The target is a DUF4440 domain-containing protein from a Deltaproteobacteria bacterium, and the sequence shown may be one domain of it. The binder is a 90-residue minibinder. Every structure and binding effect described here was computed, and none was measured in a laboratory.

Target sequence: MHFRDKNLFVCVSAFAIIFSGCASNEPPDQQSELKTIIAKYNNAIVEAYKNQNFEYLTQVATEEELNKIGIIINSYRQSDQIMEAEIRKIDFREVKIDGDKAVVKTSEDWSYRWLNYKTGQEVEPPQDIHYELLYQVIKKDGKWLVDAVEEIKEGNKS

Starting binder sequence: MSINVIRKAQRIINKIFKLLKNVDDDEEFDKLLEKIGEEIKEIKKELNEKDRKIFKRILLQALDFIEGKVGSQKEKVRKIKKVIKKIFKE

Here is the predicted structure of the unmutated complex.
């Protein structure tokens, strides 16, 4: 649906901007698809932490990653804690695709609190945290799935 | 505070899975496991007693999961479990 504006207006147009959107060495739809999967993963992970509803994670994560998340959530639940979180901002810093594998780096701002599972009471008030994250994503049966997530350490500075 | 345990656990679990998947040489395995153990010790020092319990549980449950998947590497998984249990006894 781009017939009208791309070639008819010589004015210019922010062509470097358009080109920058495609600069990651892959078709724009693959880059956009990966960003969409990571956004869906983040919505699914927040739902899983709060309500232990893994339905949405199964659509966007590998079985291995889903099981790692389940282990983490179950361990907190055994201590009567659930997490309520909001992801306030995601900036996609880097997308690299190599065949059926991809690495995506993000900067993310989260707000979170811990609640007692049995009472619903706050264990800690809402707090903010900033993450630099790396997502390992793999393509299985034509679908991109998140296979691992980890915090990026700038070298061994921390 | 406790959300930092999640990111630290993710990092350690990913390193353990990579170790089991990619390292066949026993001497290299033991060297890398020693490095992972030192990282676990440093994380433990930063955690209060409650978070240490959760961190240990996450690590051991992740190893139970992968032990069911790897069959022929159960001895290596048990070696990693022994290292983790020793760290949290101290």
């Amino acid at each position: 649906m781009h017939f009208r504006d791309k070639n008819l207006f010589v004015c210019v147009s922010a062509f470097a901007i358009i080109f920058s959107g495609c600069a990651s060495n892959e078709p724009p739809d693959q880059q956009s698809e990966l960003k969409t999967i990571i956004a869906k993963y983040n919505n699914a992970i927040v739902e899983a932490y709060k309500n232990q509803n893994f339905e949405y994670l199964t659509q966007v994560a590998t079985e291995e990653e889903l099981n790692k998340i389940g282990i983490i959530i179950n361990s907190y639940r055994q201590s009567d804690q659930i997490m309520e979180a909001e992801i306030r901002k995601i900036d996609f810093r880097e997308v690299k695709i190599d065949g059926d594998k991809a690495v995506v780096k993000t900067s993310e701002d989260w707000s979170y609190r811990w609640l007692n599972y049995k009472t619903g009471q706050e264990v800690e008030p809402p707090q903010d945290i900033h993450y630099e994250l790396l997502y390992q994503v793999i393509k299985k049966d034509g679908k991109w799935l998140v296979d691992a997530v980890e915090e990026i350490k700038e070298g061994n500075k921390s | 505070m406790s959300i930092n345990v999640i990111r630290k656990a993710q990092r350690i679990i990913n390193k353990i899975f990579k170790l089991l998947k990619n390292v066949d040489d026993d001497e290299e395995f033991d060297k890398l496991l020693e490095k992972i153990g030192e990282e676990i010790k440093e994380i433990k020092k930063e955690l209060n007693e409650k978070d240490r319990k959760i961190f240990k549980r996450i690590l051991l449950q992740a190893l139970d999961f992968i032990e069911g998947k790897v069959g022929s590497q159960k001895e290596k998984v048990r070696k990693i479990k022994k290292v983790i249990k020793k760290i949290f006894k101290e």

The site on the target combined helices with a neighbouring sheet. Its helical part ran from Glu63 to Ser79, with Tyr41 and Tyr49 nearby, and offered acidic residues, Lys68, and a greasy stretch around Ile71, Ile72 and Tyr76. The strands added aromatic residues (Trp110, Tyr112, Trp114, Tyr131), along with Leu133, Val149 and the acidic pair Glu150 and Glu151. The binder met this surface with an N-terminal loop, its first helix and its third helix. The starting design served as the first reference.

The first mutant carried methionine in place of the binder's Phe17, on the first helix. The substitution was predicted to weaken binding, so the starting design remained the reference. Phe17 had packed against the target's Glu64 and Lys68, and Met17 touched the same two residues. A likely reason is that methionine lacks the flat aromatic ring that phenylalanine can lay against the lysine.

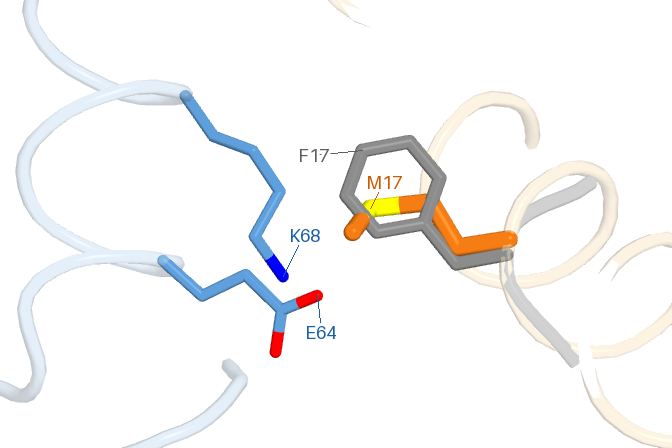
Close-up of methionine in place of Phe17, with the old side chain in gray, the new one in orange, and the target's Glu64 and Lys68 in blue. Dashes in these pictures mark polar contacts in a single prediction; the text goes by what most predictions agree on, which may be fewer bonds.

Next came histidine in place of Asn14, also on the first helix. This mutant too was predicted to be deleterious, and the reference stood. The Asn14 side chain had hydrogen-bonded to the target's Lys68 and Glu150 and to the backbone of Val149. His14 kept only the bond to Lys68 and gained packing against Ala148, which probably did not make up for the lost polar contacts.

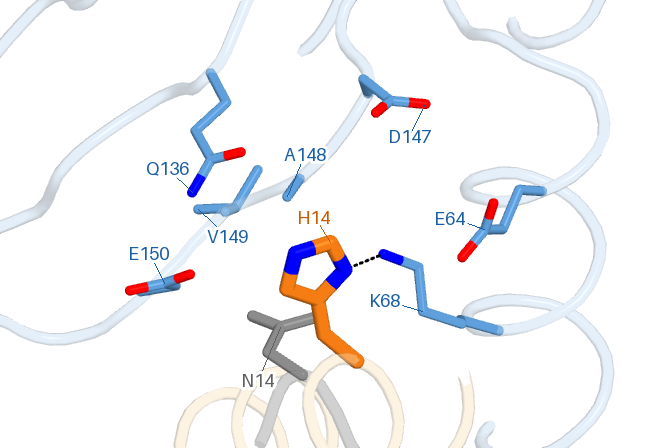
Close-up of histidine in place of Asn14, near the target's Lys68, Ala148, Val149 and Glu150.

A third mutant had glutamate in place of Arg7. Predicted affinity fell sharply, and the reference was unchanged. Arg7 had lain along the first helix against the target's Tyr131, Leu133 and Glu151. The mutant's binding pose could not be modelled reliably, so its new contacts are unknown, but a negative charge facing Glu151 would be expected to repel it.

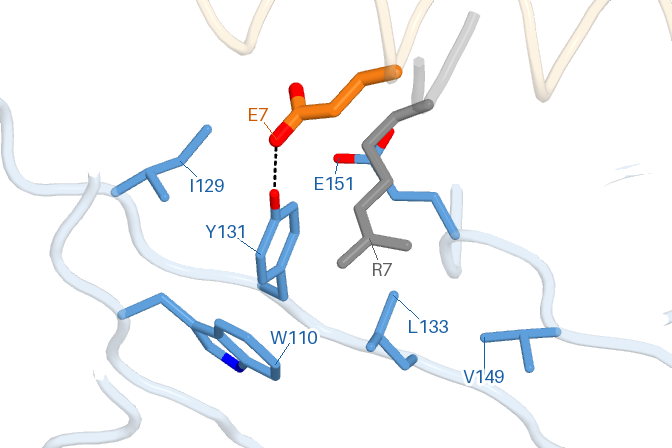
Close-up of glutamate in place of Arg7, near the target's Tyr131, Leu133 and Glu151.

The following mutant combined three substitutions: histidine in place of Phe17, glycine in place of Arg57 and valine in place of Ile58. Together they were predicted to destabilize the complex severely, and the reference stayed put. His17 hydrogen-bonded to the target's Glu64 but no longer touched Lys68. On the third helix, Arg57 had packed on Ser75 and Gln78 and hydrogen-bonded to Gln78 and the backbone of Ser75; Gly57 made no lasting contact. Val58 kept Ile72 but lost Ser75. New contacts from the binder's Met1 and Ile3 did not rescue the design. The loss of arginine's long, polar side chain may have contributed, though the three effects cannot be separated.

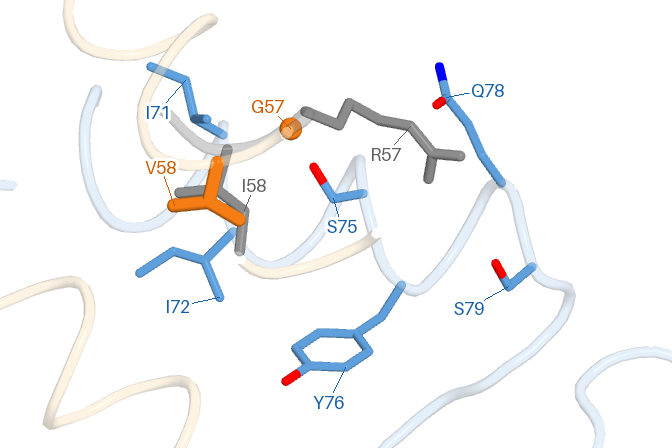
Close-up of glycine in place of Arg57 and valine in place of Ile58, near the target's Ile72, Ser75, Tyr76 and Gln78.

Another triple mutant placed phenylalanine at Gln10, tryptophan at Phe17 and proline at Phe65. It brought a large predicted loss, leaving the reference as it was. Gln10 had only grazed the target's Ile72 and Val149, while Phe65, on the third helix, had packed on Asn67 and Ile71. The modelled pose was too uncertain to read. Proline tends to disrupt the middle of a helix, which may have mattered at position 65, but the blame cannot be assigned.

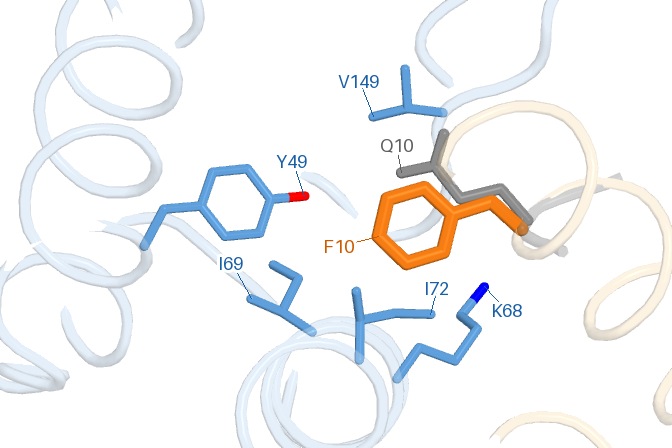
Close-up of phenylalanine in place of Gln10, near the target's Tyr49, Lys68, Ile72 and Val149.

Isoleucine in place of Phe17, valine in place of Ile54 and glutamate in place of Ile58 were then tested together. This mutant was predicted to bind far more weakly, and the reference held. Ile54 had packed on the target's Tyr76, and Ile58 on Ile72 and Ser75. Again there was no dependable pose. Putting a charge where Ile58 had met a greasy surface is a plausible cause of trouble, though the other two substitutions may share it.

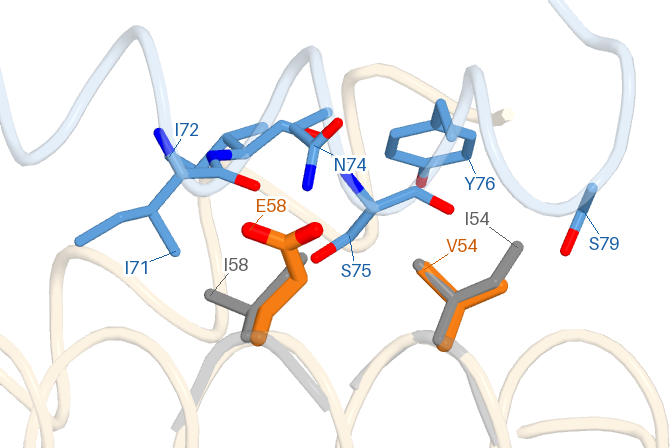
Close-up of glutamate in place of Ile58 and valine in place of Ile54, laid onto the earlier design's pose, near the target's Ile72, Ser75 and Tyr76.

One mutant simply exchanged Lys18 for arginine. The substitution was predicted to be neutral and was not carried forward. Lys18 had come only loosely near the target's Gln136, whereas Arg18 formed a salt bridge with Glu150. The contacts do not explain why this apparent improvement brought no predicted gain.

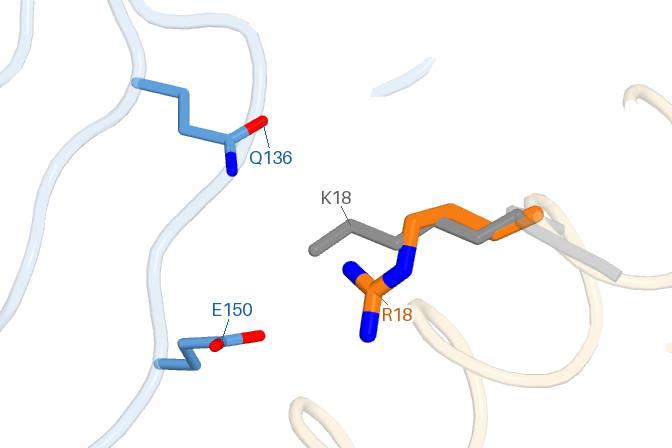
Close-up of arginine in place of Lys18, near the target's Gln136 and Glu150.

In the N-terminal loop, lysine was put in place of Ser2. Predicted affinity rose, and this mutant became the new reference. Ser2 had packed on the target's Tyr76, with a hydrogen bond from its own backbone to that residue and another bond to Trp114. Lys2 gave these up and sat only loosely near Tyr76 and Glu124. On contacts alone this looks like a loss; the positive charge near Glu124 may have helped.

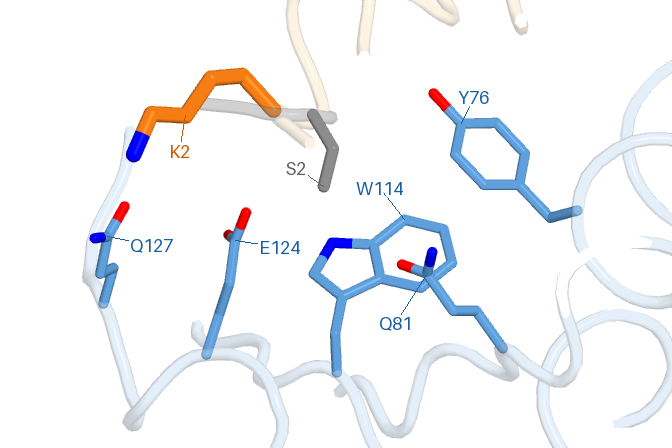
Close-up of lysine in place of Ser2, near the target's Tyr76, Trp114 and Glu124.

With Lys2 in place, a mutant took valine at both Ile3 and Ile6 and glutamate at Ala62. It was predicted to be strongly deleterious, so the Lys2 design stayed the reference. Ile3 had touched several strand residues of the target, including Tyr112 and Tyr131; Ile6 had packed on Tyr49, Ile72, Tyr76 and Trp114; and Ala62 had sat close to Ile71. No trustworthy pose emerged. A charge beside Ile71 would be unfavourable, but this test could not single it out.

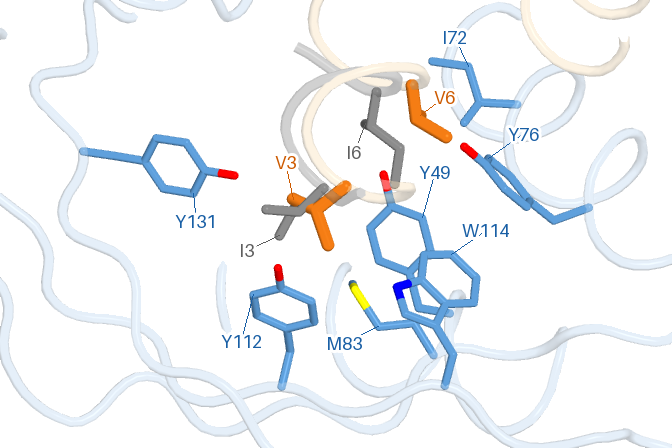
Close-up of valine in place of Ile3 and Ile6, laid onto the earlier design's pose, near the target's Tyr49, Tyr76, Tyr112, Trp114 and Tyr131.

Phenylalanine in place of Asn4 followed, and predicted binding hardly moved. The reference was kept. Asn4, in the loop, had made only slight contact with the target's Ile129 and Tyr131, while Phe4 packed on Ile129. Lys8 of the binder also gained a salt bridge with Glu151, but Arg11 came close to the like-charged Lys153, which may have offset some of the benefit.

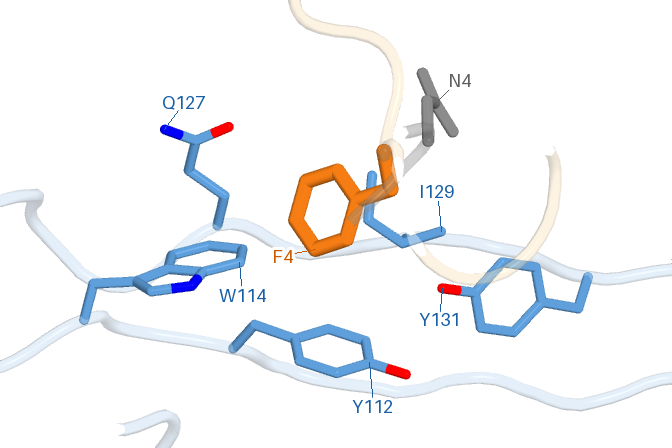
Close-up of phenylalanine in place of Asn4, near the target's Ile129 and Tyr131.

Alanine in place of Val5 was likewise predicted to be neutral, and the reference did not change. Both side chains only brushed the target's Tyr76 at the start of the first helix, so trimming this one probably cost little. Ile54 picked up a contact with Ser75.

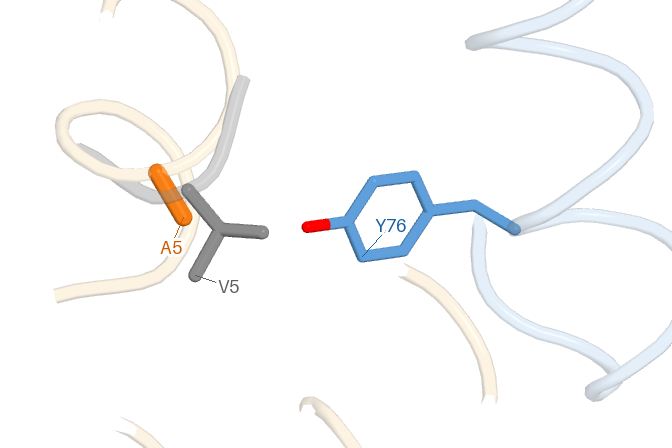
Close-up of alanine in place of Val5, near the target's Tyr76.

A further triple mutant had tyrosine at Asn4, tyrosine at Phe17 and phenylalanine at Ile58. Its predicted loss was large, and the reference remained in place. The positions faced, respectively, the target's Ile129 and Tyr131, its Glu64 and Lys68, and its Ile72 and Ser75. Without a reliable pose, the contacts cannot show which of the three substitutions did the damage.

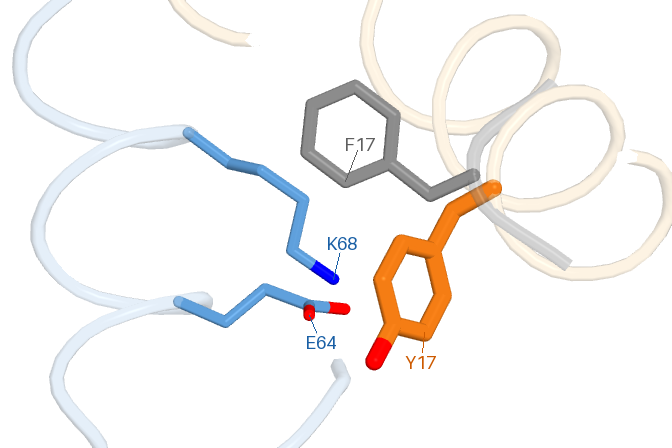
Close-up of tyrosine in place of Phe17, laid onto the earlier design's pose, near the target's Glu64 and Lys68.

Tryptophan was also tried in place of Asn4. The mutant was predicted to bind about as well as the reference, which was retained. Trp4 held no steady contact with the target, so its large aromatic surface apparently went unused. Elsewhere, Gln61 packed on Ile71, and Arg11 again approached Lys153.

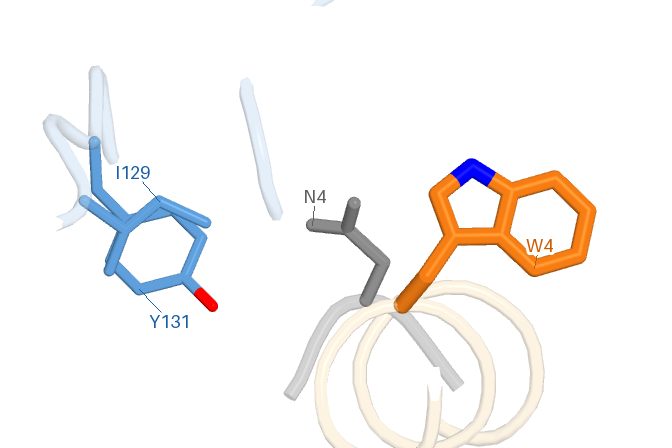
Close-up of tryptophan in place of Asn4, near the target's Ile129 and Tyr131.

On the third helix, tyrosine replaced Phe65. This substitution was predicted to stabilize the complex, and the design with Lys2 and Tyr65 became the reference. Both the old and new side chains packed on the target's Asn67 and Ile71. The contacts therefore do not account for the gain, although tyrosine keeps the aromatic ring while adding a polar group.

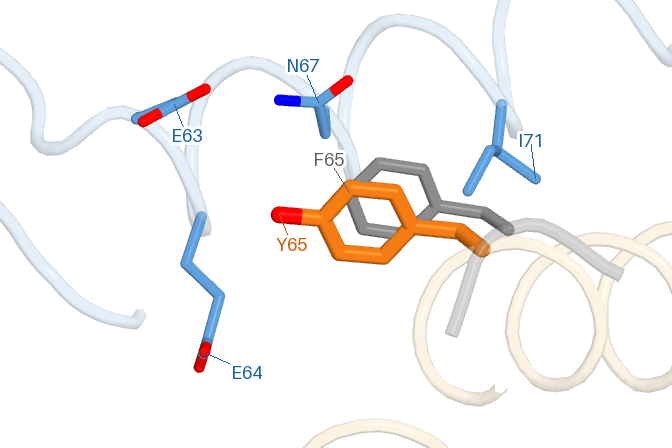
Close-up of tyrosine in place of Phe65, near the target's Glu63, Glu64, Asn67 and Ile71.

Valine in place of Ile3 was now examined alone. It was predicted to make little difference, and the reference carried on. Ile3 had packed on the target's Met83, Trp110, Tyr112 and Tyr131, yet Val3 kept no steady contact. Why losing so much contact cost so little is not clear from the model.

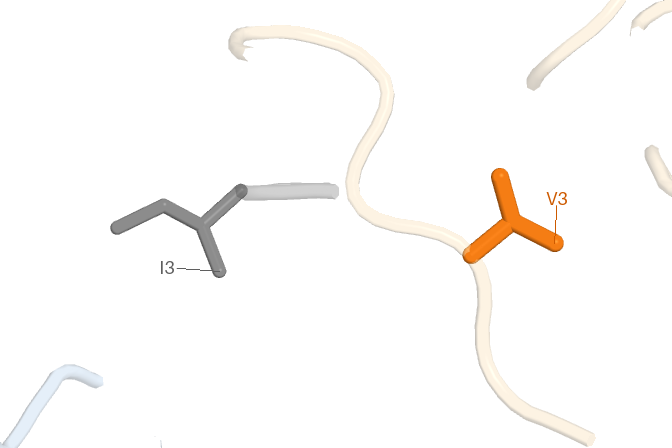
Close-up of valine in place of Ile3, with the old binder laid onto the new pose and no target residue close enough to be drawn.

Another mutant joined aspartate in place of Asn4, proline in place of Ile6 and glutamate in place of Asn22. The trio was predicted to strengthen binding, and all three substitutions entered the reference. Asp4 packed on the target's Ile129 and Tyr131 and hydrogen-bonded to Tyr131, a firmer hold than Asn4 had. Pro6 kept Ile72, Tyr76 and Trp114 but lost Tyr49. Position 22 lacked steady target contact before and after. Lys2 now packed on Gln127, and Lys8 formed a salt bridge with Glu151. The added polar contacts may have helped, but the gain belongs to the set, not to any one member.

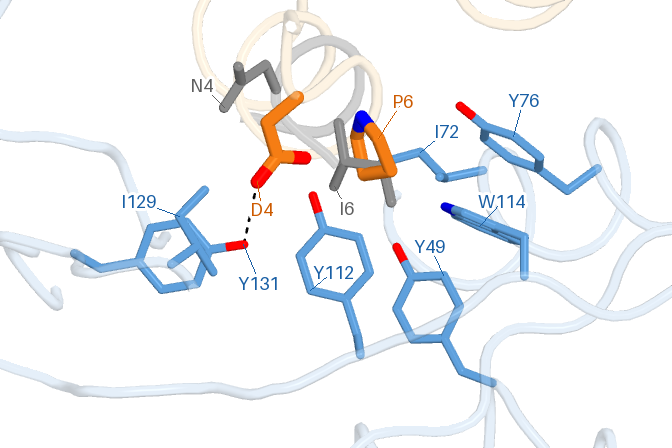
Close-up of proline in place of Ile6 and aspartate in place of Asn4, near the target's Ile72, Tyr76, Trp114, Ile129 and Tyr131.

Methionine in place of Ala62 was tested on that background. Predicted affinity dropped steeply, and the reference was left intact. Ala62 had only skimmed the target's Ile71, whereas Met62 packed on both Lys68 and Ile71, and Tyr65 gained a hydrogen bond to Asn67. Since contacts increased, they do not explain the loss; the bulkier side chain may have been too large for this spot.

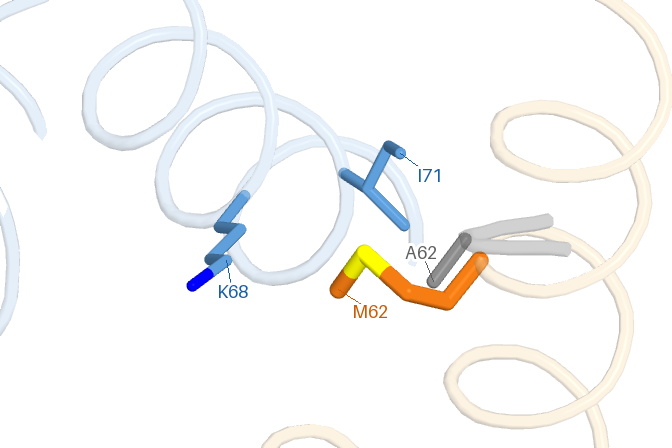
Close-up of methionine in place of Ala62, near the target's Lys68 and Ile71.

The overall best design was therefore the reference carrying Lys2, Asp4, Pro6, Glu22 and Tyr65, with a large predicted gain over the starting design. In its modelled complex, Lys2 formed a salt bridge with the target's Glu124.

Final binder sequence: MKIDVPRKAQRIINKIFKLLKEVDDDEEFDKLLEKIGEEIKEIKKELNEKDRKIFKRILLQALDYIEGKVGSQKEKVRKIKKVIKKIFKE

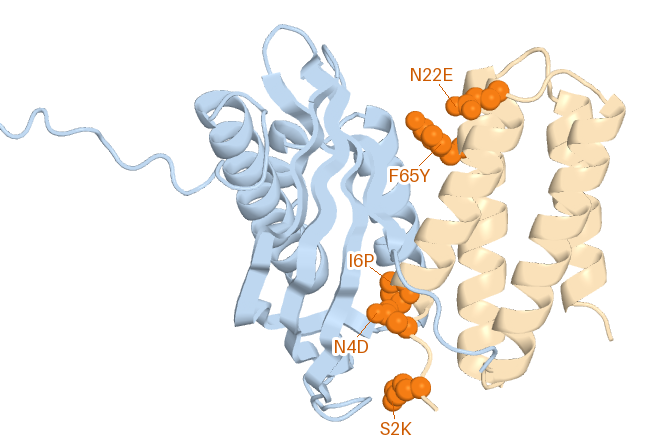
The whole final complex, with the target in pale blue, the binder in pale orange, and the side chains that differ from the start as orange spheres.

Taken together, the predictions favored a binder that matched each patch of this target separately. Toward the acidic residues they favored positive charge: arginine at position 7, near Glu151, and lysine at position 2, near Glu124. Reversing the charge at position 7 was heavily penalized. Extra salt bridges were no guarantee, however, as Arg18 showed. Beside Lys68, phenylalanine at position 17 was preferred to methionine, and asparagine at position 14 to histidine. Around Asn67 and Ile71, an aromatic residue at position 65 suited the site, with tyrosine favored over phenylalanine, while position 62 was best left as small alanine.

The loop was more forgiving. Valine at position 3 and bulky aromatics at position 4 changed little on their own, and aspartate at position 4 did well only as part of a set that also held Pro6 and Glu22. Ile54, Arg57 and Ile58 lined the contact with Ser75, Tyr76 and their neighbours, and every mutant that altered them was predicted to fare much worse. Those changes always came in groups, so keeping greasy side chains at 54 and 58 and a long polar one at 57 is a cautious choice, not an established rule. The predictions also advise against judging a substitution by its number of contacts, since Met62 gained them and lost predicted affinity, while Lys2 did the opposite.